Substitutions in a nanobody designed against a TetR/AcrR family regulator

The target was a TetR/AcrR family transcriptional regulator from Morganellaceae, possibly a single domain of it. The site was mainly helical, comprising residues from Thr92 to Asn107 and from Gly196 to Ile203, together with Thr79, Leu83 and nearby loops. All structures and binding outcomes described here are computational predictions, not measurements.

Target sequence: MATEPAAKTKGRGRPVVPEQELIAKIHKASLNLLLSQGYTATTMDAVAKEAGVSKKTLYRFVENREDLIEQIVRGWTDTFVPLFTRDTKDKTEFCQLLAEHLTVMSNKVLSAEAVGLFCLLSSEFPGREALLARYQTSGIERGRALLTEWLSRHRDFLPLPDPAQVSDLLLSMVIAEPLRQIALKLAPPAPDYPVGTRITAAIALLKQ

Starting nanobody: EVQLVESGGGLVQAGGSLRLSCVASGINISNNFLAWYRQPPGNERDWVATILGDLKWYADSVKGRFTVSRDNAKNTLYLQMNSLEPEDTATYYCWDVNNLIWGQGTLVTVSS

Computed backbone of the complex, before any changes:
């Protein structure tokens, strides 16, 4: 009795959908282990077990632990990219879009998972410097660059001539101080942290 | 499943009024940064109105005519549109910035 030969891939569905689901599962398992058990305990074997995948499957998508963490952080900052494709010639709309952008960035960066990773990287462990470099490149510096480039395209609306300086001040006001509070457990992480009210105030100051 | 569903669109004569609703399911929008956008035929989406907590603000083209509001008990965002003009003809979308979720849109047609 013959089995039916393999047909085409499932439907017209995107060929990468199964891979995206596997990657998301791996990333979630990795974060769960990192935040509950720390970096040392989060081995590739432990991630595979937690994610319910074989090590062979895991290594198809991830080179090592550093690559895994970098993928997670880049996944977070990837959500910022579509925000910065919208431009405007209207100052009122500029302020609206800026508020939206800062809200999305703040909610992601101030989430329990993101603050947890920030706190982990604040401790000492072997390999920390290399991991921090990837974290900076795919996370903090990437997010800052996206915002700075967008502000550069809207320079006429800025109160200062250097878009990078404006970006730095905004992120300091809306992310750095809340991050300090949340990391010290003085405030809850997003979404329970009220990011919008701080952002609205920061933009009001910007308009002065 | 998380989604936003707009309703209340339709055909109305110039000078008339409509109230749009945007019902959220799978998320709580009580404290979220919520906005209405509209897309006129053949054009890009334009920002209309925003609500965050008790703060509300509007595009210049709709100030004094449109009011955004929220009913937390019903998990619903509203747009009250008064003194409608033919230029208000568009598909209206609600936008939850916190969750990066757009509604499917509701068509408003304002006839002369």
């Amino acid at each position: 009795m013959a089995t039916e030969p393999a047909a085409k891939t499932k439907g017209r569905g995107r060929p990468v959908v199964p891979e995206q689901e596997l990657i998301a599962k791996i990333h979630k398992a990795s974060l769960n282990l990192l935040l509950s058990q720390g970096y040392t305990a989060t081995t590739m074997d432990a991630v595979a077990k937690e994610a319910g995948v074989s090590k062979k499957t895991l290594y198809r998508f991830v080179e090592n632990r550093e690559d895994l963490i970098e993928q997670i952080v880049r996944g977070w900052t990837d959500t910022f990219v579509p925000l910065f494709t919208r431009d405007t010639k209207d100052k009122t709309e500029f302020c609206q879009l800026l508020a939206e952008h800062l809200t999305v960035m703040s909610n992601k960066v101030l989430s329990a998972e993101a603050v947890g990773l920030f706190c982990l990287l604040s401790s000492e462990f072997p390999g920390r410097e290399a991991l921090l470099a990837r974290y900076q490149t795919s996370g903090i510096e990437r997010g800052r660059a996206l915002l700075t480039e967008w502000l550069s395209r809207h320079r006429d609306f800025l109160p200062l001539p250097d878009p990078a300086q404006v970006s730095d001040l905004l992120l300091s006001m809306v992310i750095a101080e809340p991050l300090r509070q949340i990391a010290l457990k003085l405030a809850p992480p997003a979404p329970d942290y009220p990011v919008g009210t701080r952002i609205t105030a920061a933009i009001a100051l910007l308009k002065q | 499943e998380v989604q936003l569903v707009e309703s209340g669109g339709g055909l109305v004569q110039a000078g008339g009024s409509l109230r749009l609703s945007c019902v959220a399911s799978g998320i709580n929008i009580s404290n979220n940064f919520l906005a209405w956008y509209r897309q006129p035929p053949g054009n890009e989406r334009d920002w209309v109105a925003t609500i965050l907590g008790d703060l509300k603000w509007y595009a210049d083209s709709v100030k004094g005519r449109f009011t955004v509001s929220r009913d937390n008990a019903k998990n619903t965002l509203y747009l009250q549109m008064n003194s409608l003009e033919p230029e208000d003809t568009a598909t209206y979308y609600c936008w939850d910035v916190n969750n990066l979720i757009w509604g499917q849109g509701t068509l408003v047609t304002v006839s002369s």

Residues were numbered sequentially along each chain, not by an antibody scheme. Each mutant was made from and compared with the reference, the best design up to that point.

Mutant 1. Isoleucine in place of Leu52, in CDR2, was predicted to bind worse. The leucine had rested against the target's Gly196. The mutant could not be placed reliably on the target, so its contacts offered no explanation.

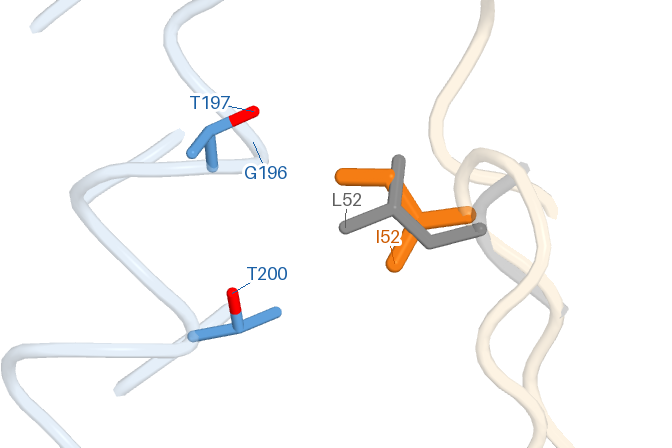
Isoleucine in place of Leu52 near target Gly196, Thr197 and Thr200, with the old side chain gray, the new one orange and target residues blue. Each close-up shows one of several predicted models, with close polar atoms joined by dashes; only those that persist from model to model count as bonds in the text.

Mutant 2. Aspartate in place of framework Tyr58 left predicted binding about the same. Both side chains only grazed the target's Thr92, which suggested a peripheral position. The reference was retained.

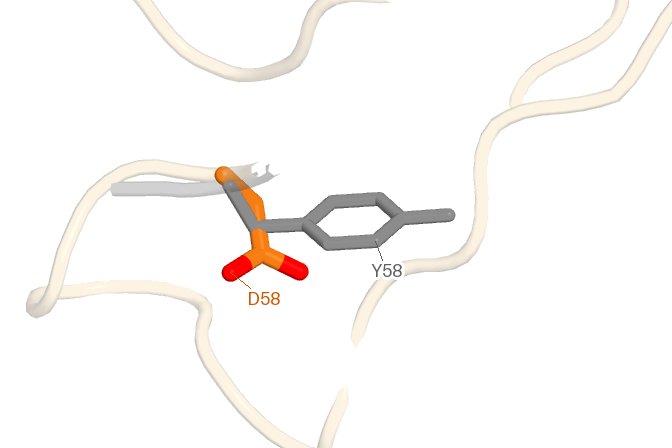
Aspartate in place of Tyr58, with no target residue close enough to be drawn.

Mutant 3. Phenylalanine in place of Val97, in CDR3, was expected to reduce affinity sharply. Valine had fitted against the target's Glu100 and Thr103, whereas the mutant's position was uncertain. The ring may have been too large for that space.

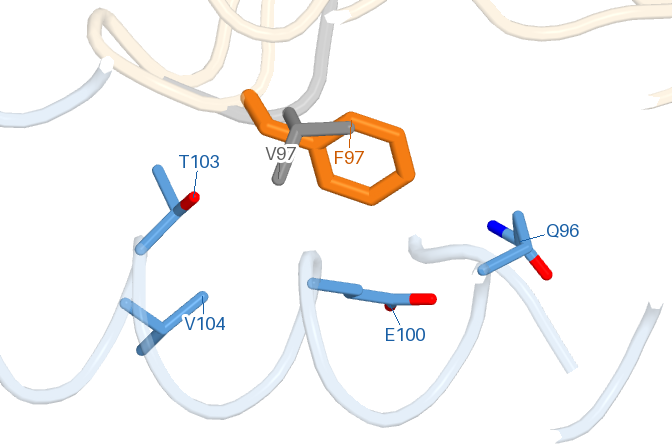
Phenylalanine in place of Val97, with target Gln96, Glu100, Thr103 and Val104.

Mutant 4. Lysine in place of Val97 greatly underperformed in silico. Although it could in principle pair with the target's Glu100, no dependable binding mode emerged. A long, charged chain was probably a poor replacement for valine's compact packing.

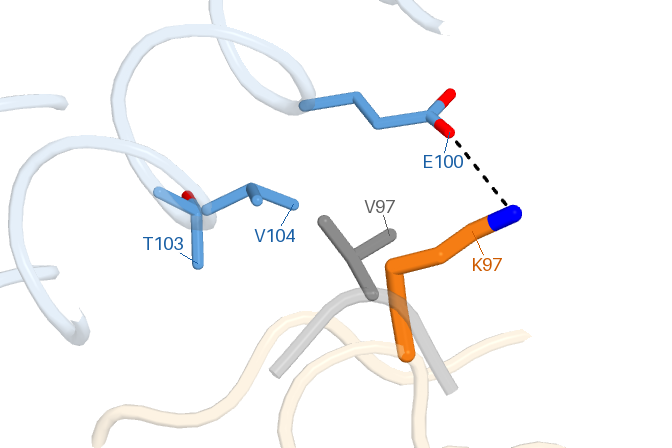
Lysine in place of Val97, with target Glu100, Thr103 and Val104.

Mutant 5. With lysine in place of Asn98, in CDR3, the nanobody was far less likely to bind, by the model. Asparagine had made only marginal contact with the target's Thr103 and Asn107, and the mutant's placement was unresolved. Such light contacts did not account for so large a loss.

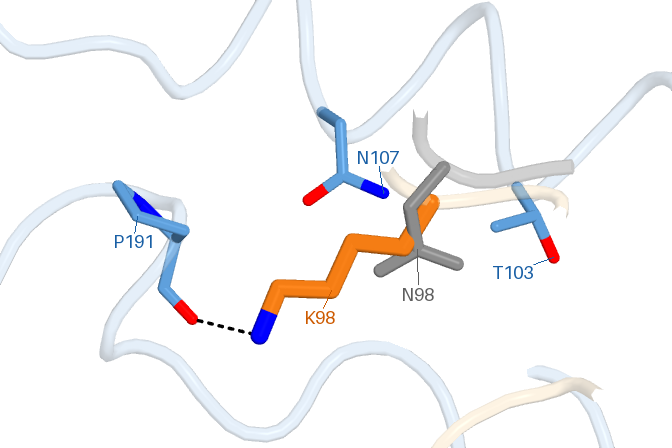
Lysine in place of Asn98, with target Thr103, Asn107 and Pro191.

Mutant 6. Leucine in place of Phe33, in CDR1, was predicted to bind worse. The ring had covered the target's Gln96, Ala99, Glu100 and Thr103. No trustworthy complex was obtained, but leucine may have lost some of that coverage while offering nothing to the polar groups there.

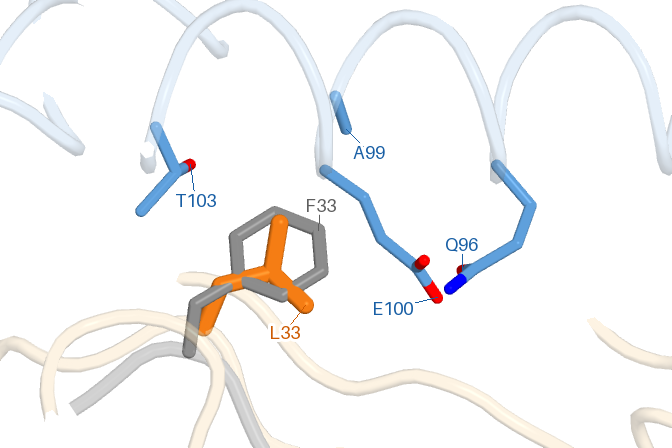
Leucine in place of Phe33, with target Gln96, Ala99, Glu100 and Thr103.

Mutant 7. Serine in place of Leu100, in CDR3, was expected to reduce affinity greatly. The leucine had lain against the target's Val104, and the mutant adopted no clear orientation. A small, polar side chain presumably could not maintain this hydrophobic contact.

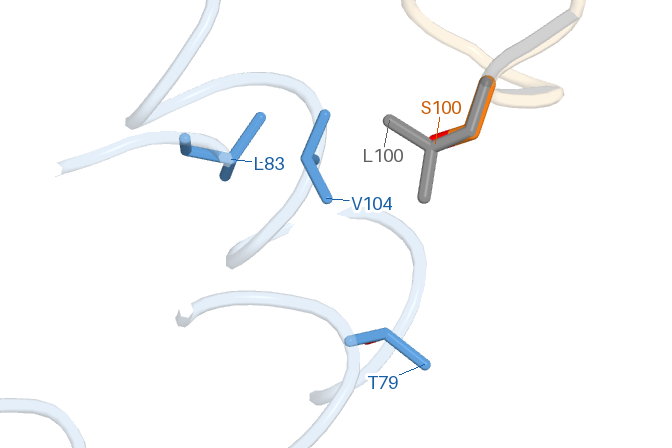
Serine in place of Leu100, laid onto the earlier design's pose, with target Thr79, Leu83 and Val104.

Mutant 8. Alanine in place of Phe33 underperformed in silico. Its complex was uncertain, but a methyl group would probably leave a gap over the target's Gln96, Ala99, Glu100 and Thr103, where the ring had been.

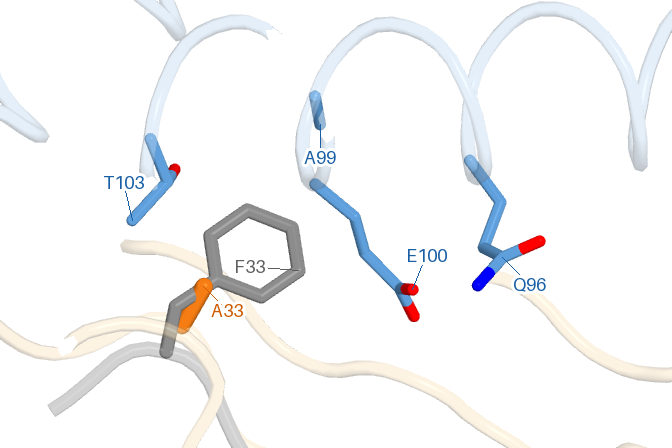
Alanine in place of Phe33, with target Gln96, Ala99, Glu100 and Thr103.

Mutant 9. Aspartate in place of Asn98 was predicted to bind far worse, and could not be positioned reliably. The two residues are similar in size, so added charge or loss of the amide beside the target's Thr103 and Asn107 was a likelier cause than crowding.

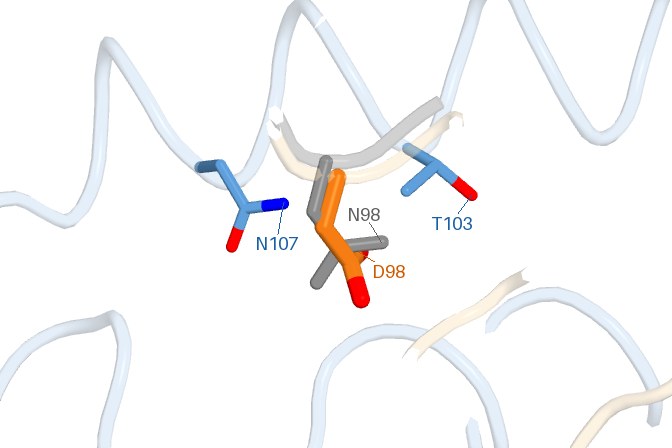
Aspartate in place of Asn98, laid onto the earlier design's pose, with target Thr103 and Asn107.

Mutant 10. Glutamate in place of Leu55, in CDR2, was expected to enhance affinity greatly, and this mutant became the reference. Both side chains lay against the target's Thr200. Nearby, the binder's Trp57 exchanged its hydrogen bond to Gln96 for packing against the target's Gln96, Ala99 and Ile203, while the binder's Tyr37 lost its packing against Glu100. Glutamate formed no salt bridge, so the gain may have come indirectly, through better seating of Trp57.

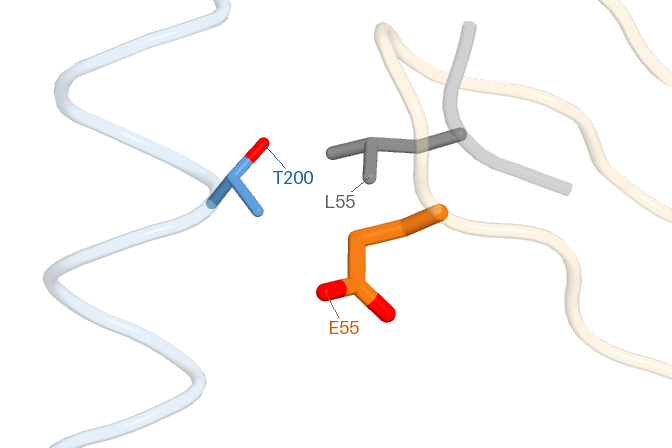
Glutamate in place of Leu55, with target Thr200.

Mutant 11. Tyrosine in place of Val97 made the new reference much less likely to bind, by the model. Valine's fit against the target's Glu100 and Thr103 gave way to an undetermined arrangement. As with phenylalanine, the ring was probably too bulky.

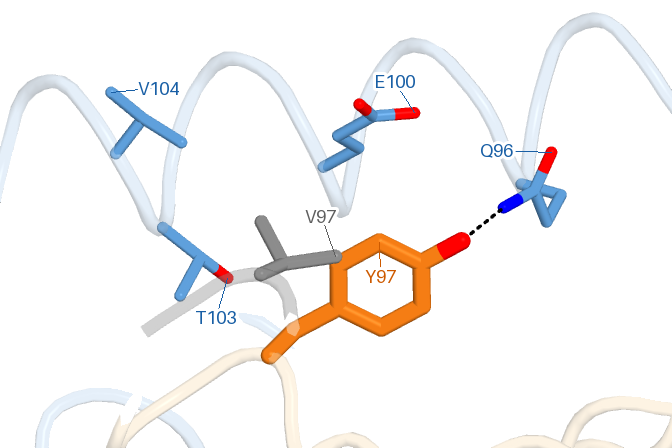
Tyrosine in place of Val97, with target Gln96, Glu100, Thr103 and Val104.

Mutant 12. Isoleucine in place of Leu52, now alongside Glu55, was predicted to bind better and was carried forward. Leucine had contacted only the target's Gly196, whereas isoleucine also reached Ile199 and Thr200, extending the nonpolar contact along that helix. Since the same substitution had been unfavorable in mutant 1, its value appeared to depend on Glu55, perhaps through how CDR2 sat on the target.

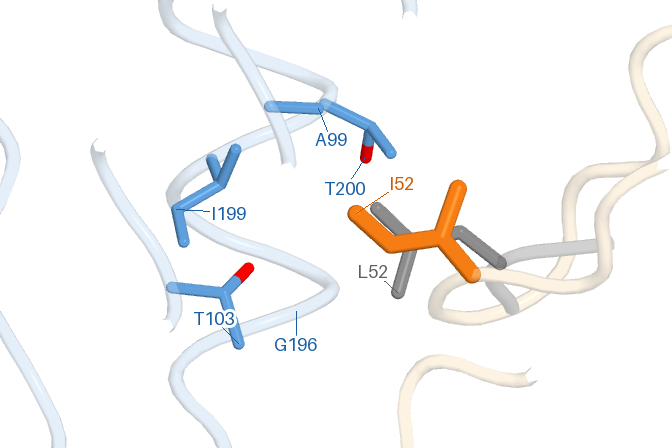
Isoleucine in place of Leu52, with target Ala99, Thr103, Gly196, Ile199 and Thr200.

Mutant 13. Glutamine in place of Phe33 outperformed the reference in silico and replaced it. Glutamine kept the ring's packing against the target's Ala99, Glu100 and Thr103, and hydrogen-bonded to Gln96 and Thr103. Elsewhere, the binder's Tyr37 gained a hydrogen bond to Gln96 and its Asn98 settled against Thr103, while Trp47 lost a hydrogen bond to Gln96 and Trp57 lost contact with Ile203. The amide apparently suited this partly polar surface in a way that leucine and alanine could not, although those were tested in the starting design.

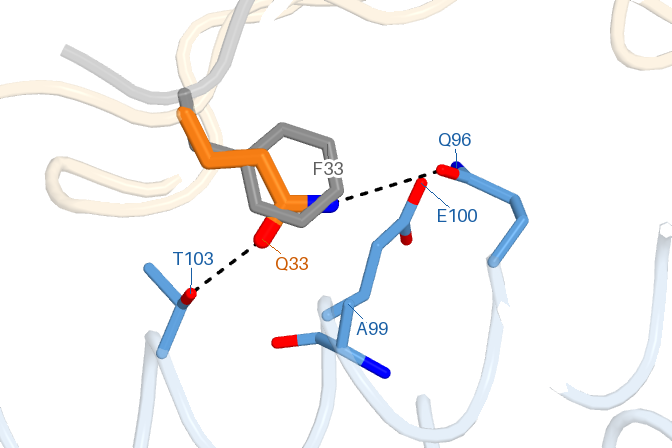
Glutamine in place of Phe33, with target Gln96, Ala99, Glu100 and Thr103.

Mutant 14. Tryptophan in place of Gln33 was predicted to bind far worse, and yielded no reliable complex. It removed the amide that had bonded to the target's Gln96 and Thr103, and its large ring system may have crowded the helix.

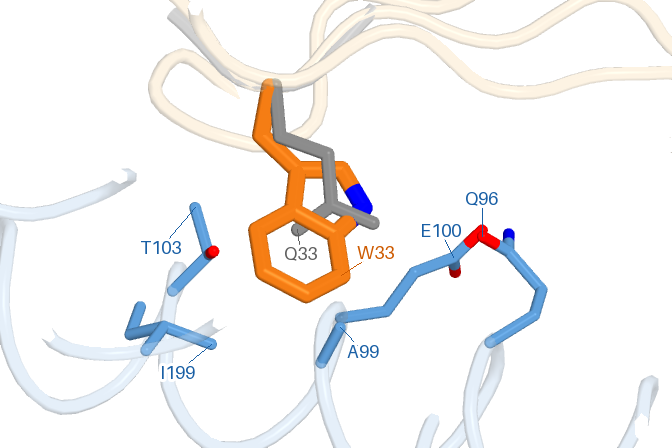
Tryptophan in place of Gln33, laid onto the earlier design's pose, with target Gln96, Ala99, Glu100, Thr103 and Ile199.

Mutant 15. Tyrosine in place of Asn98 was expected to reduce affinity. It preserved asparagine's packing against the target's Thr103 and Asn107 and the backbone hydrogen bond to Asn107, and it added contact with Pro191 and a further hydrogen bond to Asn107. These richer contacts did not explain the decline.

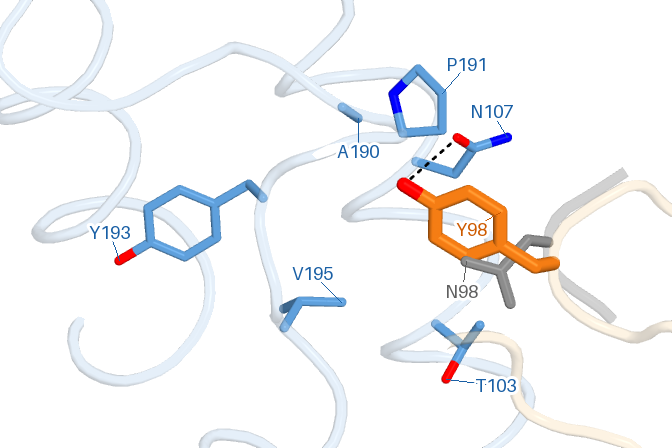
Tyrosine in place of Asn98, with target Thr103, Asn107, Ala190, Pro191, Tyr193 and Val195.

Mutant 16. Proline in place of Val97 underperformed by a wide margin in silico. It still met the target's Glu100 and Thr103, but the binder's Gln33 lost its hydrogen bond to Gln96, Trp57 lost contact with Thr200, and Asn98 lost contact with Thr103. Proline's constrained backbone may have distorted CDR3 and shifted the wider interface.

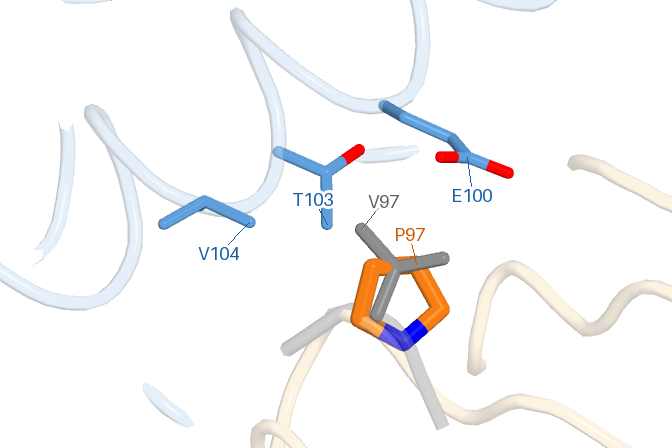
Proline in place of Val97, with target Glu100, Thr103 and Val104.

The best design overall was mutant 13, which carried Gln33, Ile52 and Glu55. It was predicted to bind far better than the starting nanobody, and its interface was modelled with confidence.

Final nanobody: EVQLVESGGGLVQAGGSLRLSCVASGINISNNQLAWYRQPPGNERDWVATIIGDEKWYADSVKGRFTVSRDNAKNTLYLQMNSLEPEDTATYYCWDVNNLIWGQGTLVTVSS

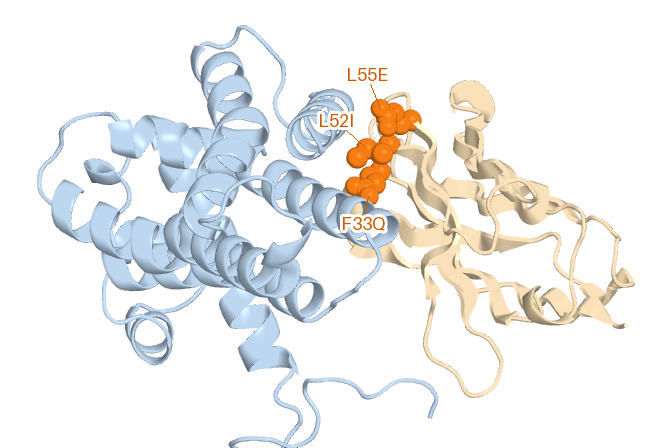
The whole final complex, with the target pale blue, the binder pale orange and the side chains that differ from the start as orange spheres.

Against this target, the predictions favored a binder that combined close packing with hydrogen bonds along the helix bearing Gln96, Glu100 and Thr103. At binder position 33, glutamine supplied both, whereas leucine, alanine and tryptophan were disfavored. The binder's Tyr37, Thr50 and Trp95 added hydrogen bonds to the target's Arg86, Gln96 or Glu100, and Trp47 and Trp57 provided aromatic packing, although none of these was varied.

In CDR3, the predictions favored compact valine at 97, neutral asparagine at 98, and hydrophobic leucine at 100, which finally lay against the target's Thr79, Leu83 and Val104. Substitutions to avoid were aromatic residues, lysine or proline at 97, charged residues or tyrosine at 98, and serine at 100. In CDR2, the predictions favored glutamate at 55 beside the target's Thr200, with isoleucine at 52 against Gly196, Ile199 and Thr200 only once that glutamate was present.